# Nanobody side chains at the surface of a rhodanese-like protein

The target is a rhodanese-like domain-containing protein from Halobacteria.

Target sequence: MTVTEIDPDEVSPERVDIIDIRDTDDFREGHIPHAANIPLGDLEDVVDDRDWGDEVVVACYVGQTSKQAARLIDAYADDATVASMAGGYESWDGPLERPESRSPSSADDD

Starting nanobody, numbered sequentially along the chain: QWQLVESGGGLVQAGGSLRLSCTASGFLGDALIVGWYRQTAGNEREWVAFILSRSFIDYADSVKGRFTISRDNAKNTVYLQMNSLKPEDTAVYYCATGTYGSRGRMSWGQGTPVTVSS

Computed backbone of the complex, before any changes:
């Protein structure tokens, strides 16, 4: 299968599996909604055991290493369409989220 | 900051072979990705072959079966063995690496020219 590129403007986070291959600290500072964090150095260890959805988009810092990461995922995800997000997070102008770090009763809500 | 030096390019007849080498200033065993790219004048640089993480290797369809990437950690060198060369393989070939902490940015060599005559 040929891995394709997708422009950030075309990414629908609620409809595809977003794989964020950046370092976990950067993921925690902000990531595409619903993204899962699998840092590039860990990807080979998990790729064979993960249940991949029908559409996977791989995102990195600038859109270069996500191309190679996408080819790795595509090799194990028999039925999935895998794309690399062009320009990476540097080109993402959409919303970002963070993992919940405190209970819903956090004082920050005052 | 990694420095990369390519060598082994030159002029070769169609059907011939060349072996490119890339020596790195950092330990290649620590690279998350190492690969070869090529570029013709006026065109975008295209990937040719790469080693990802520890052992995953892949090739562009245009070179699969003819080119082999490998590395020798004892010599801190990555190779591209290019067999059955075609005039279409004429390009400047670049070695590139990405490491942990580089935030996805690749380090590039200066390139080594390869010309395949018909």
């Amino acid at each position: 299968m040929t891995v394709t590129e997708i422009d950030p403007d075309e990414v629908s986070p609620e409809r595809v599996d977003i794989i964020d291959i950046r370092d976990t600290d950067d993921f925690r500072e902000g990531h595409i909604p619903h993204a899962a964090n699998i840092p590039l150095g860990d990807l080979e260890d998990v790729v064979d055991d993960r249940d991949w959805g029908d559409e996977v988009v791989v995102a990195c810092y600038v859109g270069q290493t996500s191309k190679q990461a996408a080819r790795l995922i595509d090799a194990y995800a028999d039925d999935a369409t895998v794309a690399s997000m062009a320009g990476g997070y540097e080109s993402w102008d959409g919303p970002l989220e963070r993992p919940e770090s405190r209970s819903p009763s956090s004082a920050d809500d005052d | 900051q990694w420095q990369l030096v390519e060598s082994g390019g030159g002029l070769v007849q169609a059907g011939g072979s060349l072996r490119l080498s890339c020596t790195a200033s950092g330990f290649l065993g620590d690279a998350l990705i190492v690969g070869w790219y090529r570029q013709t004048a006026g065109n975008e640089r295209e990937w040719v072959a790469f080693i990802l993480s520890r052992s995953f290797i892949d090739y562009a369809d245009s070179v699969k079966g003819r080119f082999t990437i490998s590395r020798d950690n004892a010599k801190n060198t990555v190779y591209l063995q290019m067999n059955s060369l075609k005039p279409e393989d004429t390009a400047v070939y670049y070695c590139a690496t990405g490491t942990y902490g580089s935030r996805g940015r690749m380090s590039w060599g200066q390139g080594t020219p390869v010309t395949v005559s018909s």

All structures and outcomes here are computed predictions, and none has been tested by experiment.

## CDR3 near target Asp26 and Tyr61

Round 1 mutates binder glycine 101, which has no stable contact with the target, to serine. Incorporating this mutation is predicted to leave affinity about the same, so the starting design remains the baseline. Ser101 finds no lasting partner either, which probably explains the indifference.

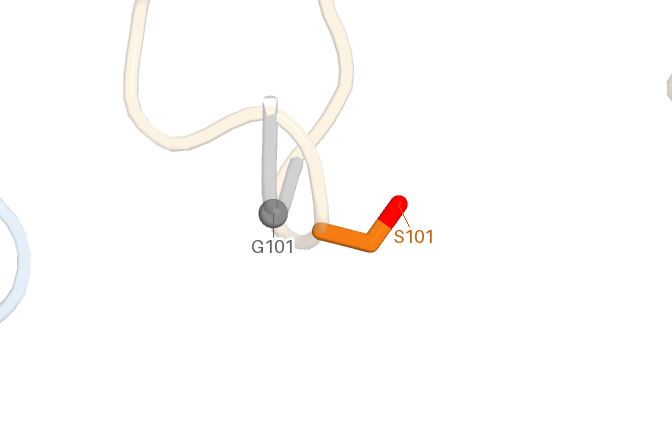
Glycine 101 to serine, with no target residue near enough to draw; close-ups show the old side chain in gray, the new in orange and target residues in blue. Here and below, any dashes link polar atoms that lie close in one sampled model; the discussion ignores those that don't recur across predictions.

Round 2 changes binder arginine 103 to glycine. The arginine forms a salt bridge with target Asp26 and rests against Tyr61. On this prediction, binding would be little different, and the baseline stands. Gly103 only grazes target Tyr61. The salt bridge may be worth little because water competes for both charges.

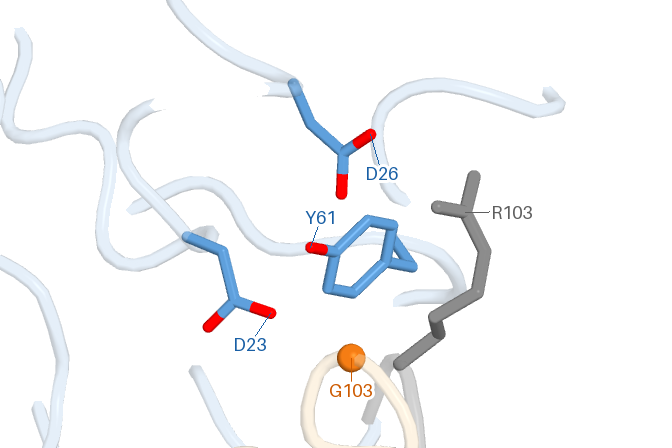
Arginine 103 to glycine, with target Asp23, Asp26 and Tyr61.

## CDR2 and the target helices bearing Glu44 and Arg71

Round 3 combines binder arginine 54 to glutamate with phenylalanine 56 to proline. Both original residues hydrogen-bond through their backbones to target Glu44. Arg54 also pairs with target Asp45, while Phe56 lies against target Arg71, Leu72 and Ala75.

The pair is expected to weaken the complex and is dropped. Neither new residue holds a contact, and the binder shifts: its Asp58 loses a salt bridge to target Arg71, while its Leu52, Arg105 and Met106 gain contacts with target Glu44, Val62 and Gln64, respectively. Charge repulsion and loss of the ring could both contribute.

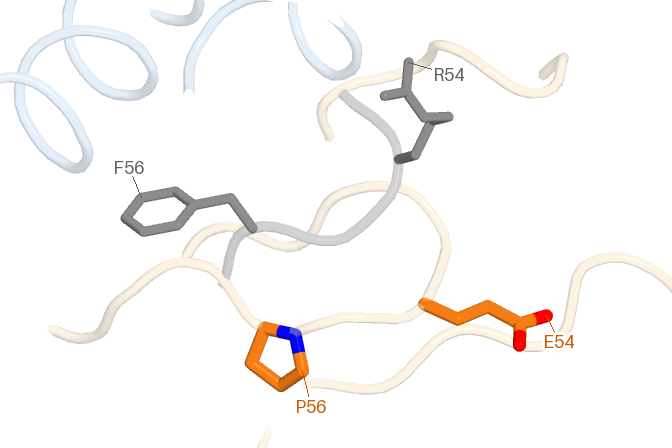
Arginine 54 to glutamate and phenylalanine 56 to proline, with the old binder overlaid on the new pose and no target residue near enough to draw.

Round 4 mutates binder serine 53 to glycine. The serine hydrogen-bonds to the backbone of target Leu40 and leans on Glu44. Predicted engagement improves, and Gly53 enters the baseline. It merely brushes target Glu44, so the contacts do not explain the gain. Perhaps glycine's backbone freedom lets the loop turn with less strain.

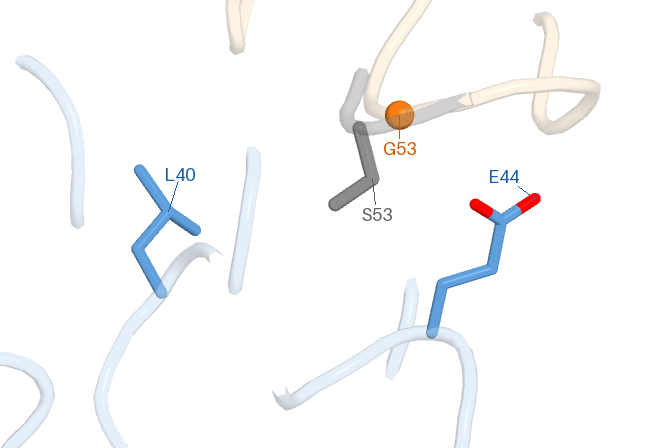
Serine 53 to glycine, with target Leu40 and Glu44.

Round 5 changes binder phenylalanine 56, which covers target Arg71, Leu72 and Ala75, to tyrosine. Incorporating it leaves modelled affinity essentially unaltered, and Phe56 stays. Tyr56 keeps the packing and adds hydrogen bonds to target Glu44 and the backbone of Arg71. The shared ring appears to matter more than these additions.

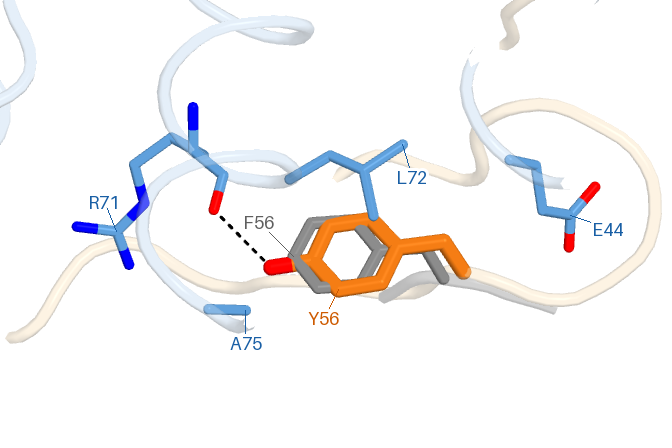
Phenylalanine 56 to tyrosine, with target Glu44, Arg71, Leu72 and Ala75.

Round 6 pairs binder phenylalanine 50 to methionine with glycine 104 to glutamate. Phe50 sits against target Gln68 and Arg71, while Gly104, in CDR3, skims target Tyr61, Val62, Gln64 and Thr65. On this prediction, binding would be weaker, so neither is kept. Met50 retains only target Gln68, and Glu104 just grazes target Tyr61. Lost packing on Arg71 is a plausible cause, but so is the added charge near an acidic target.

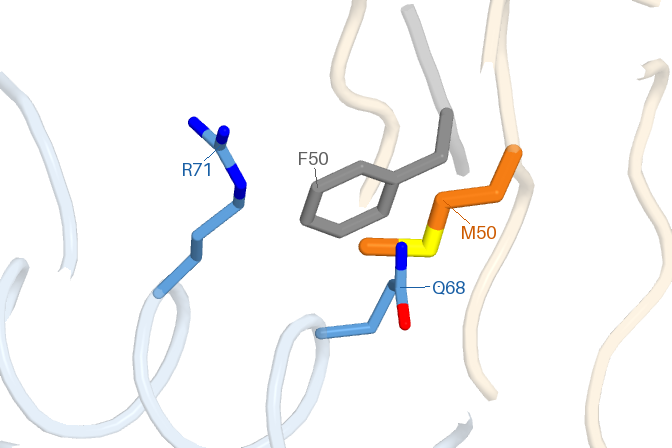
Phenylalanine 50 to methionine, with target Gln68 and Arg71.

Round 7 mutates binder phenylalanine 56 to asparagine, replacing the ring over target Arg71, Leu72 and Ala75. This is expected to weaken the complex greatly, and the baseline holds. Asn56 hydrogen-bonds to target Glu44 but packs only against Leu72; elsewhere, binder Asp61 meets target Met1. A small polar amide probably makes a poor cover for this largely nonpolar patch.

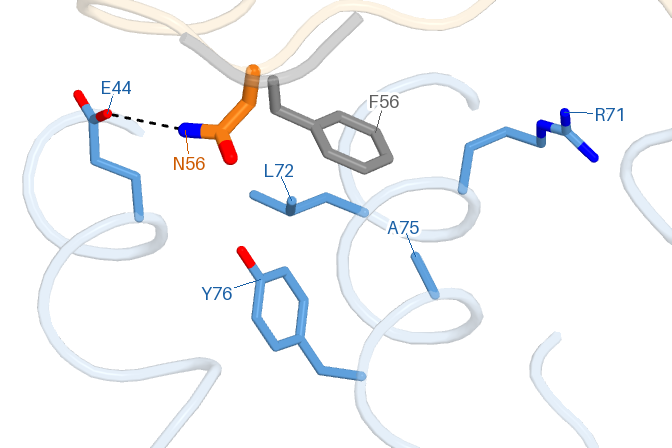
Phenylalanine 56 to asparagine, with target Glu44, Arg71, Leu72, Ala75 and Tyr76.

Round 8 changes binder leucine 52 to methionine and serine 55 to threonine. Leu52 touches target Leu40 and Gln68, and Ser55 hydrogen-bonds to target Glu44 through backbone and side chain. Computed engagement falls below the baseline, and both mutations are set aside. Yet these contacts survive, and Met52 also reaches target Ala69 and Leu72, so contacts alone give no explanation. Methionine's flexibility or threonine's branching may carry a cost.

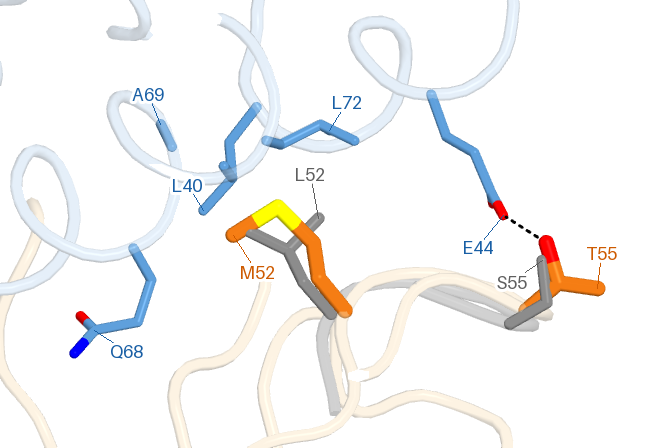
Leucine 52 to methionine and serine 55 to threonine, with target Leu40, Glu44, Gln68, Ala69 and Leu72.

Round 9 combines binder arginine 54 to leucine with arginine 105 to asparagine. In this baseline Arg54 forms salt bridges with target Glu44 and Asp45, whereas Arg105 in CDR3 has no settled partner. Incorporating both is predicted to reduce affinity, so the arginines stay. Leu54 keeps only the backbone hydrogen bond to target Glu44. The lost charge pairing is the likelier cause, though it is not tested alone.

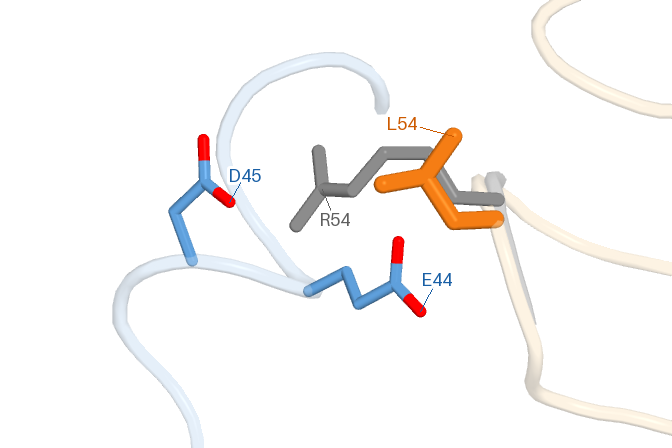
Arginine 54 to leucine, with target Glu44 and Asp45.

Round 10 changes binder phenylalanine 56, still against target Arg71, Leu72 and Ala75, to alanine. On this prediction, binding would be weaker, and Phe56 is retained. Ala56 contacts target Glu44 and Leu72, while binder Tyr100 and Met106 pick up target Pro39 and Gln64. Again the ring seems to be missed. Alanine may cost less than asparagine because it has no polar side chain to strip of water.

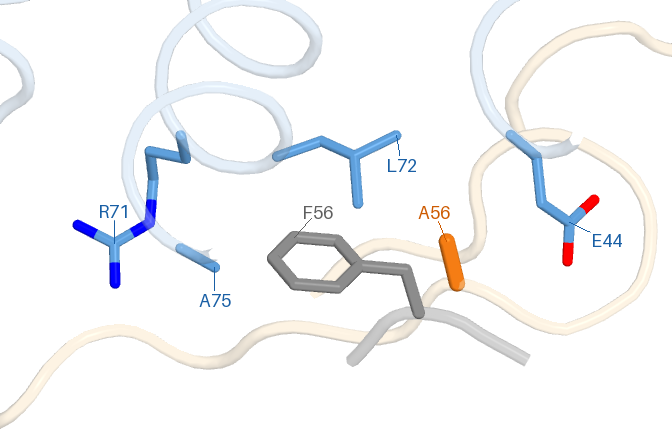
Phenylalanine 56 to alanine, with target Glu44, Arg71, Leu72 and Ala75.

## Around target Thr65 and Gln68

Round 11 mutates binder glycine 98, a CDR3 residue without a persistent target contact, to valine. This is expected to strengthen the complex, and Val98 joins Gly53 in the baseline. The valine settles against target Thr65, probably filling space that glycine leaves empty.

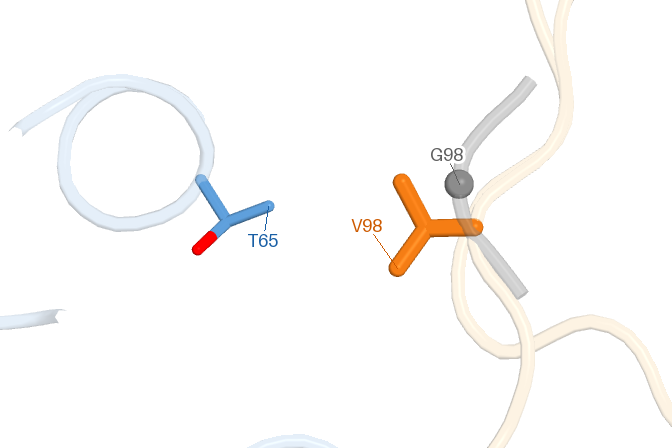
Glycine 98 to valine, with target Thr65.

Round 12 changes binder isoleucine 33 to leucine. This CDR1 residue touches target Leu40, Thr65 and Gln68. Predicted engagement is comparable to the baseline, which keeps Ile33. Leu33 holds only target Gln68, which binder Leu52 now leaves, while the backbone of binder Tyr59 gains a hydrogen bond to target Arg71. These changes may roughly cancel.

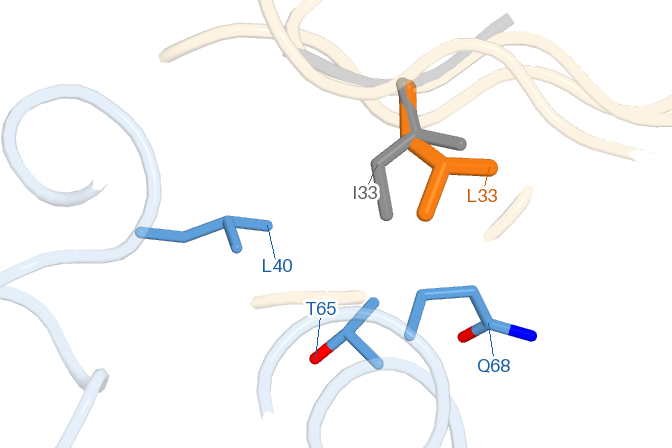
Isoleucine 33 to leucine, with target Leu40, Thr65 and Gln68.

## Charged and polar sites across the interface

Round 13 pairs binder arginine 54 to lysine with aspartate 58 to isoleucine. The original residues form salt bridges with target Asp45 and Arg71, respectively. Incorporating the pair lowers predicted affinity, and it is not carried forward.

Lys54 keeps just a backbone hydrogen bond to target Glu44, and Ile58 rests on target Arg71. Losing the salt bridges probably outweighs new links from binder Arg105 to target Glu90 and from binder Met106 to target Gln64, although each mutation's share is unknown.

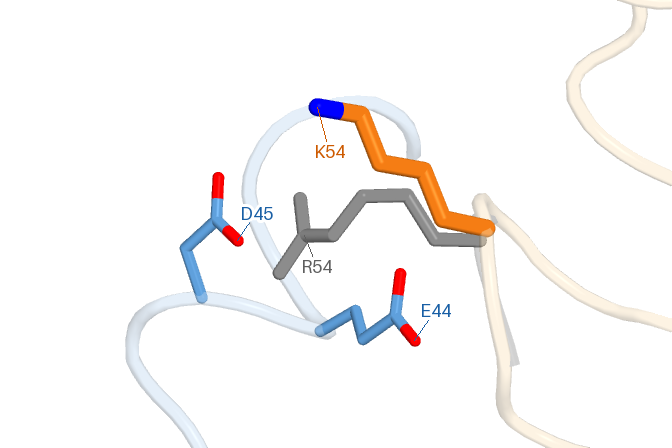
Arginine 54 to lysine, with target Glu44 and Asp45.

Round 14 mutates binder glycine 104, now lightly touching target Tyr61 and Thr65, to tyrosine. On this prediction, binding would be much the same, so Gly104 stays. Tyr104 hydrogen-bonds to the backbones of target Ile21 and Leu40 and packs against those residues, Arg22 and Tyr61. Meanwhile, binder Arg103 loses its salt bridge to target Asp26. The cost of accommodating the ring may offset its new contacts.

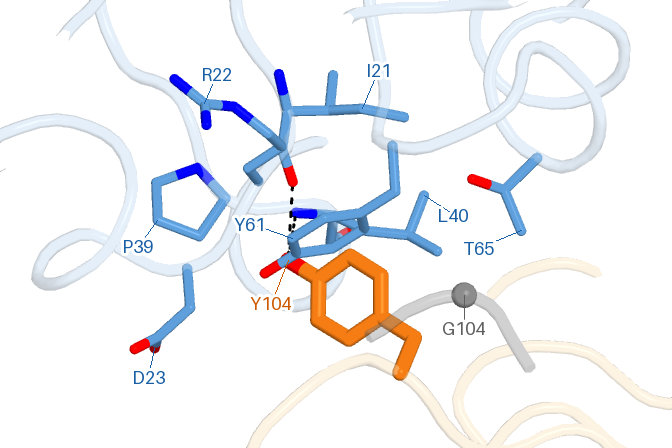
Glycine 104 to tyrosine, with target Ile21, Arg22, Asp23, Pro39, Leu40, Tyr61 and Thr65.

Round 15 changes binder tyrosine 100 to arginine and glycine 101 to alanine. Both original CDR3 residues make only glancing contact with target Asp23. Modelled engagement improves, and both mutations enter the baseline. Arg100 lies against target Asp23, while Ala101 has no stable contact. Positive charge near the aspartate may help even without a salt bridge, or alanine may steady the loop; this round cannot separate the two.

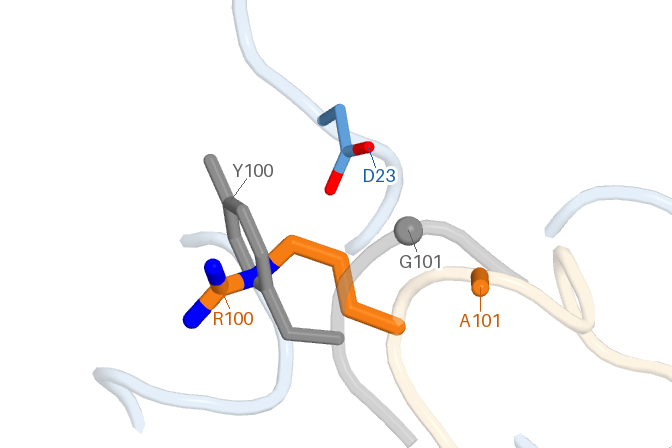
Tyrosine 100 to arginine and glycine 101 to alanine, with target Asp23.

Round 16 mutates binder isoleucine 33, which rests on target Leu40, Thr65 and Gln68, to threonine. This is expected to leave the complex about as stable, and Ile33 remains. Thr33 contacts only target Gln68, now with a hydrogen bond, and binder Leu52 loses target Leu72. As with leucine, keeping the Gln68 contact may be enough.

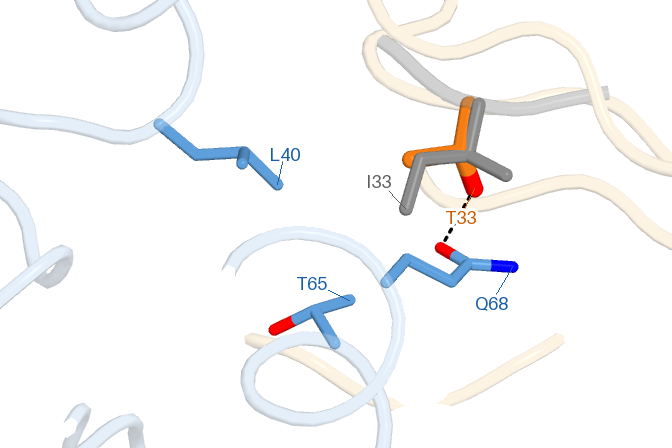
Isoleucine 33 to threonine, with target Leu40, Thr65 and Gln68.

## The interface as a whole

The best design is the baseline set in round 15, carrying serine 53 to glycine, glycine 98 to valine, tyrosine 100 to arginine and glycine 101 to alanine. It is predicted to bind far better than the start, and its interface is modelled with confidence.

Its sequence: QWQLVESGGGLVQAGGSLRLSCTASGFLGDALIVGWYRQTAGNEREWVAFILGRSFIDYADSVKGRFTISRDNAKNTVYLQMNSLKPEDTAVYYCATVTRASRGRMSWGQGTPVTVSS

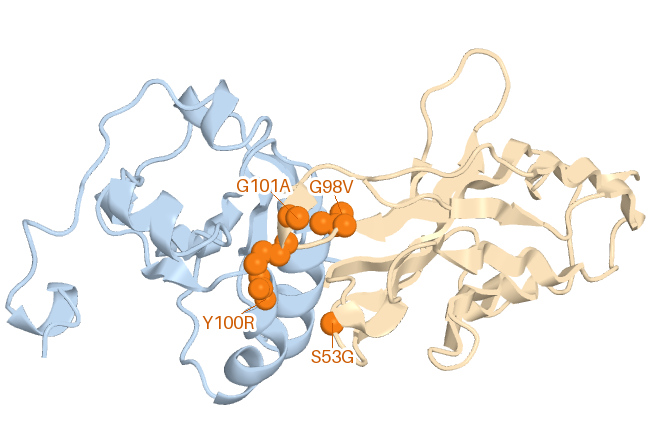
The whole final complex, with the target in pale blue, the binder in pale orange and side chains that differ from the start as orange spheres.

The predictions favor a binder anchored by CDR2. The clearest preference is an aromatic ring at position 56, phenylalanine or tyrosine, over target Arg71, Leu72 and Ala75. Paired mutations suggest, less directly, keeping binder Arg54 beside target Glu44 and Asp45, and binder Asp58 opposite target Arg71. They likewise support binder Phe50 and Leu52 for packing around target Gln68, and binder Ser55 for hydrogen bonding to target Glu44.

Around this core, the predictions favor glycine at binder position 53, valine at 98 against target Thr65, and Arg100 together with Ala101 near target Asp23. Binder positions 33, 101, 103 and 104 tolerate the single substitutions tried. The changes to avoid are small or polar nonaromatic residues at 56 and combinations that break the CDR2 salt bridges. Extra contacts alone do not ensure stronger predicted binding.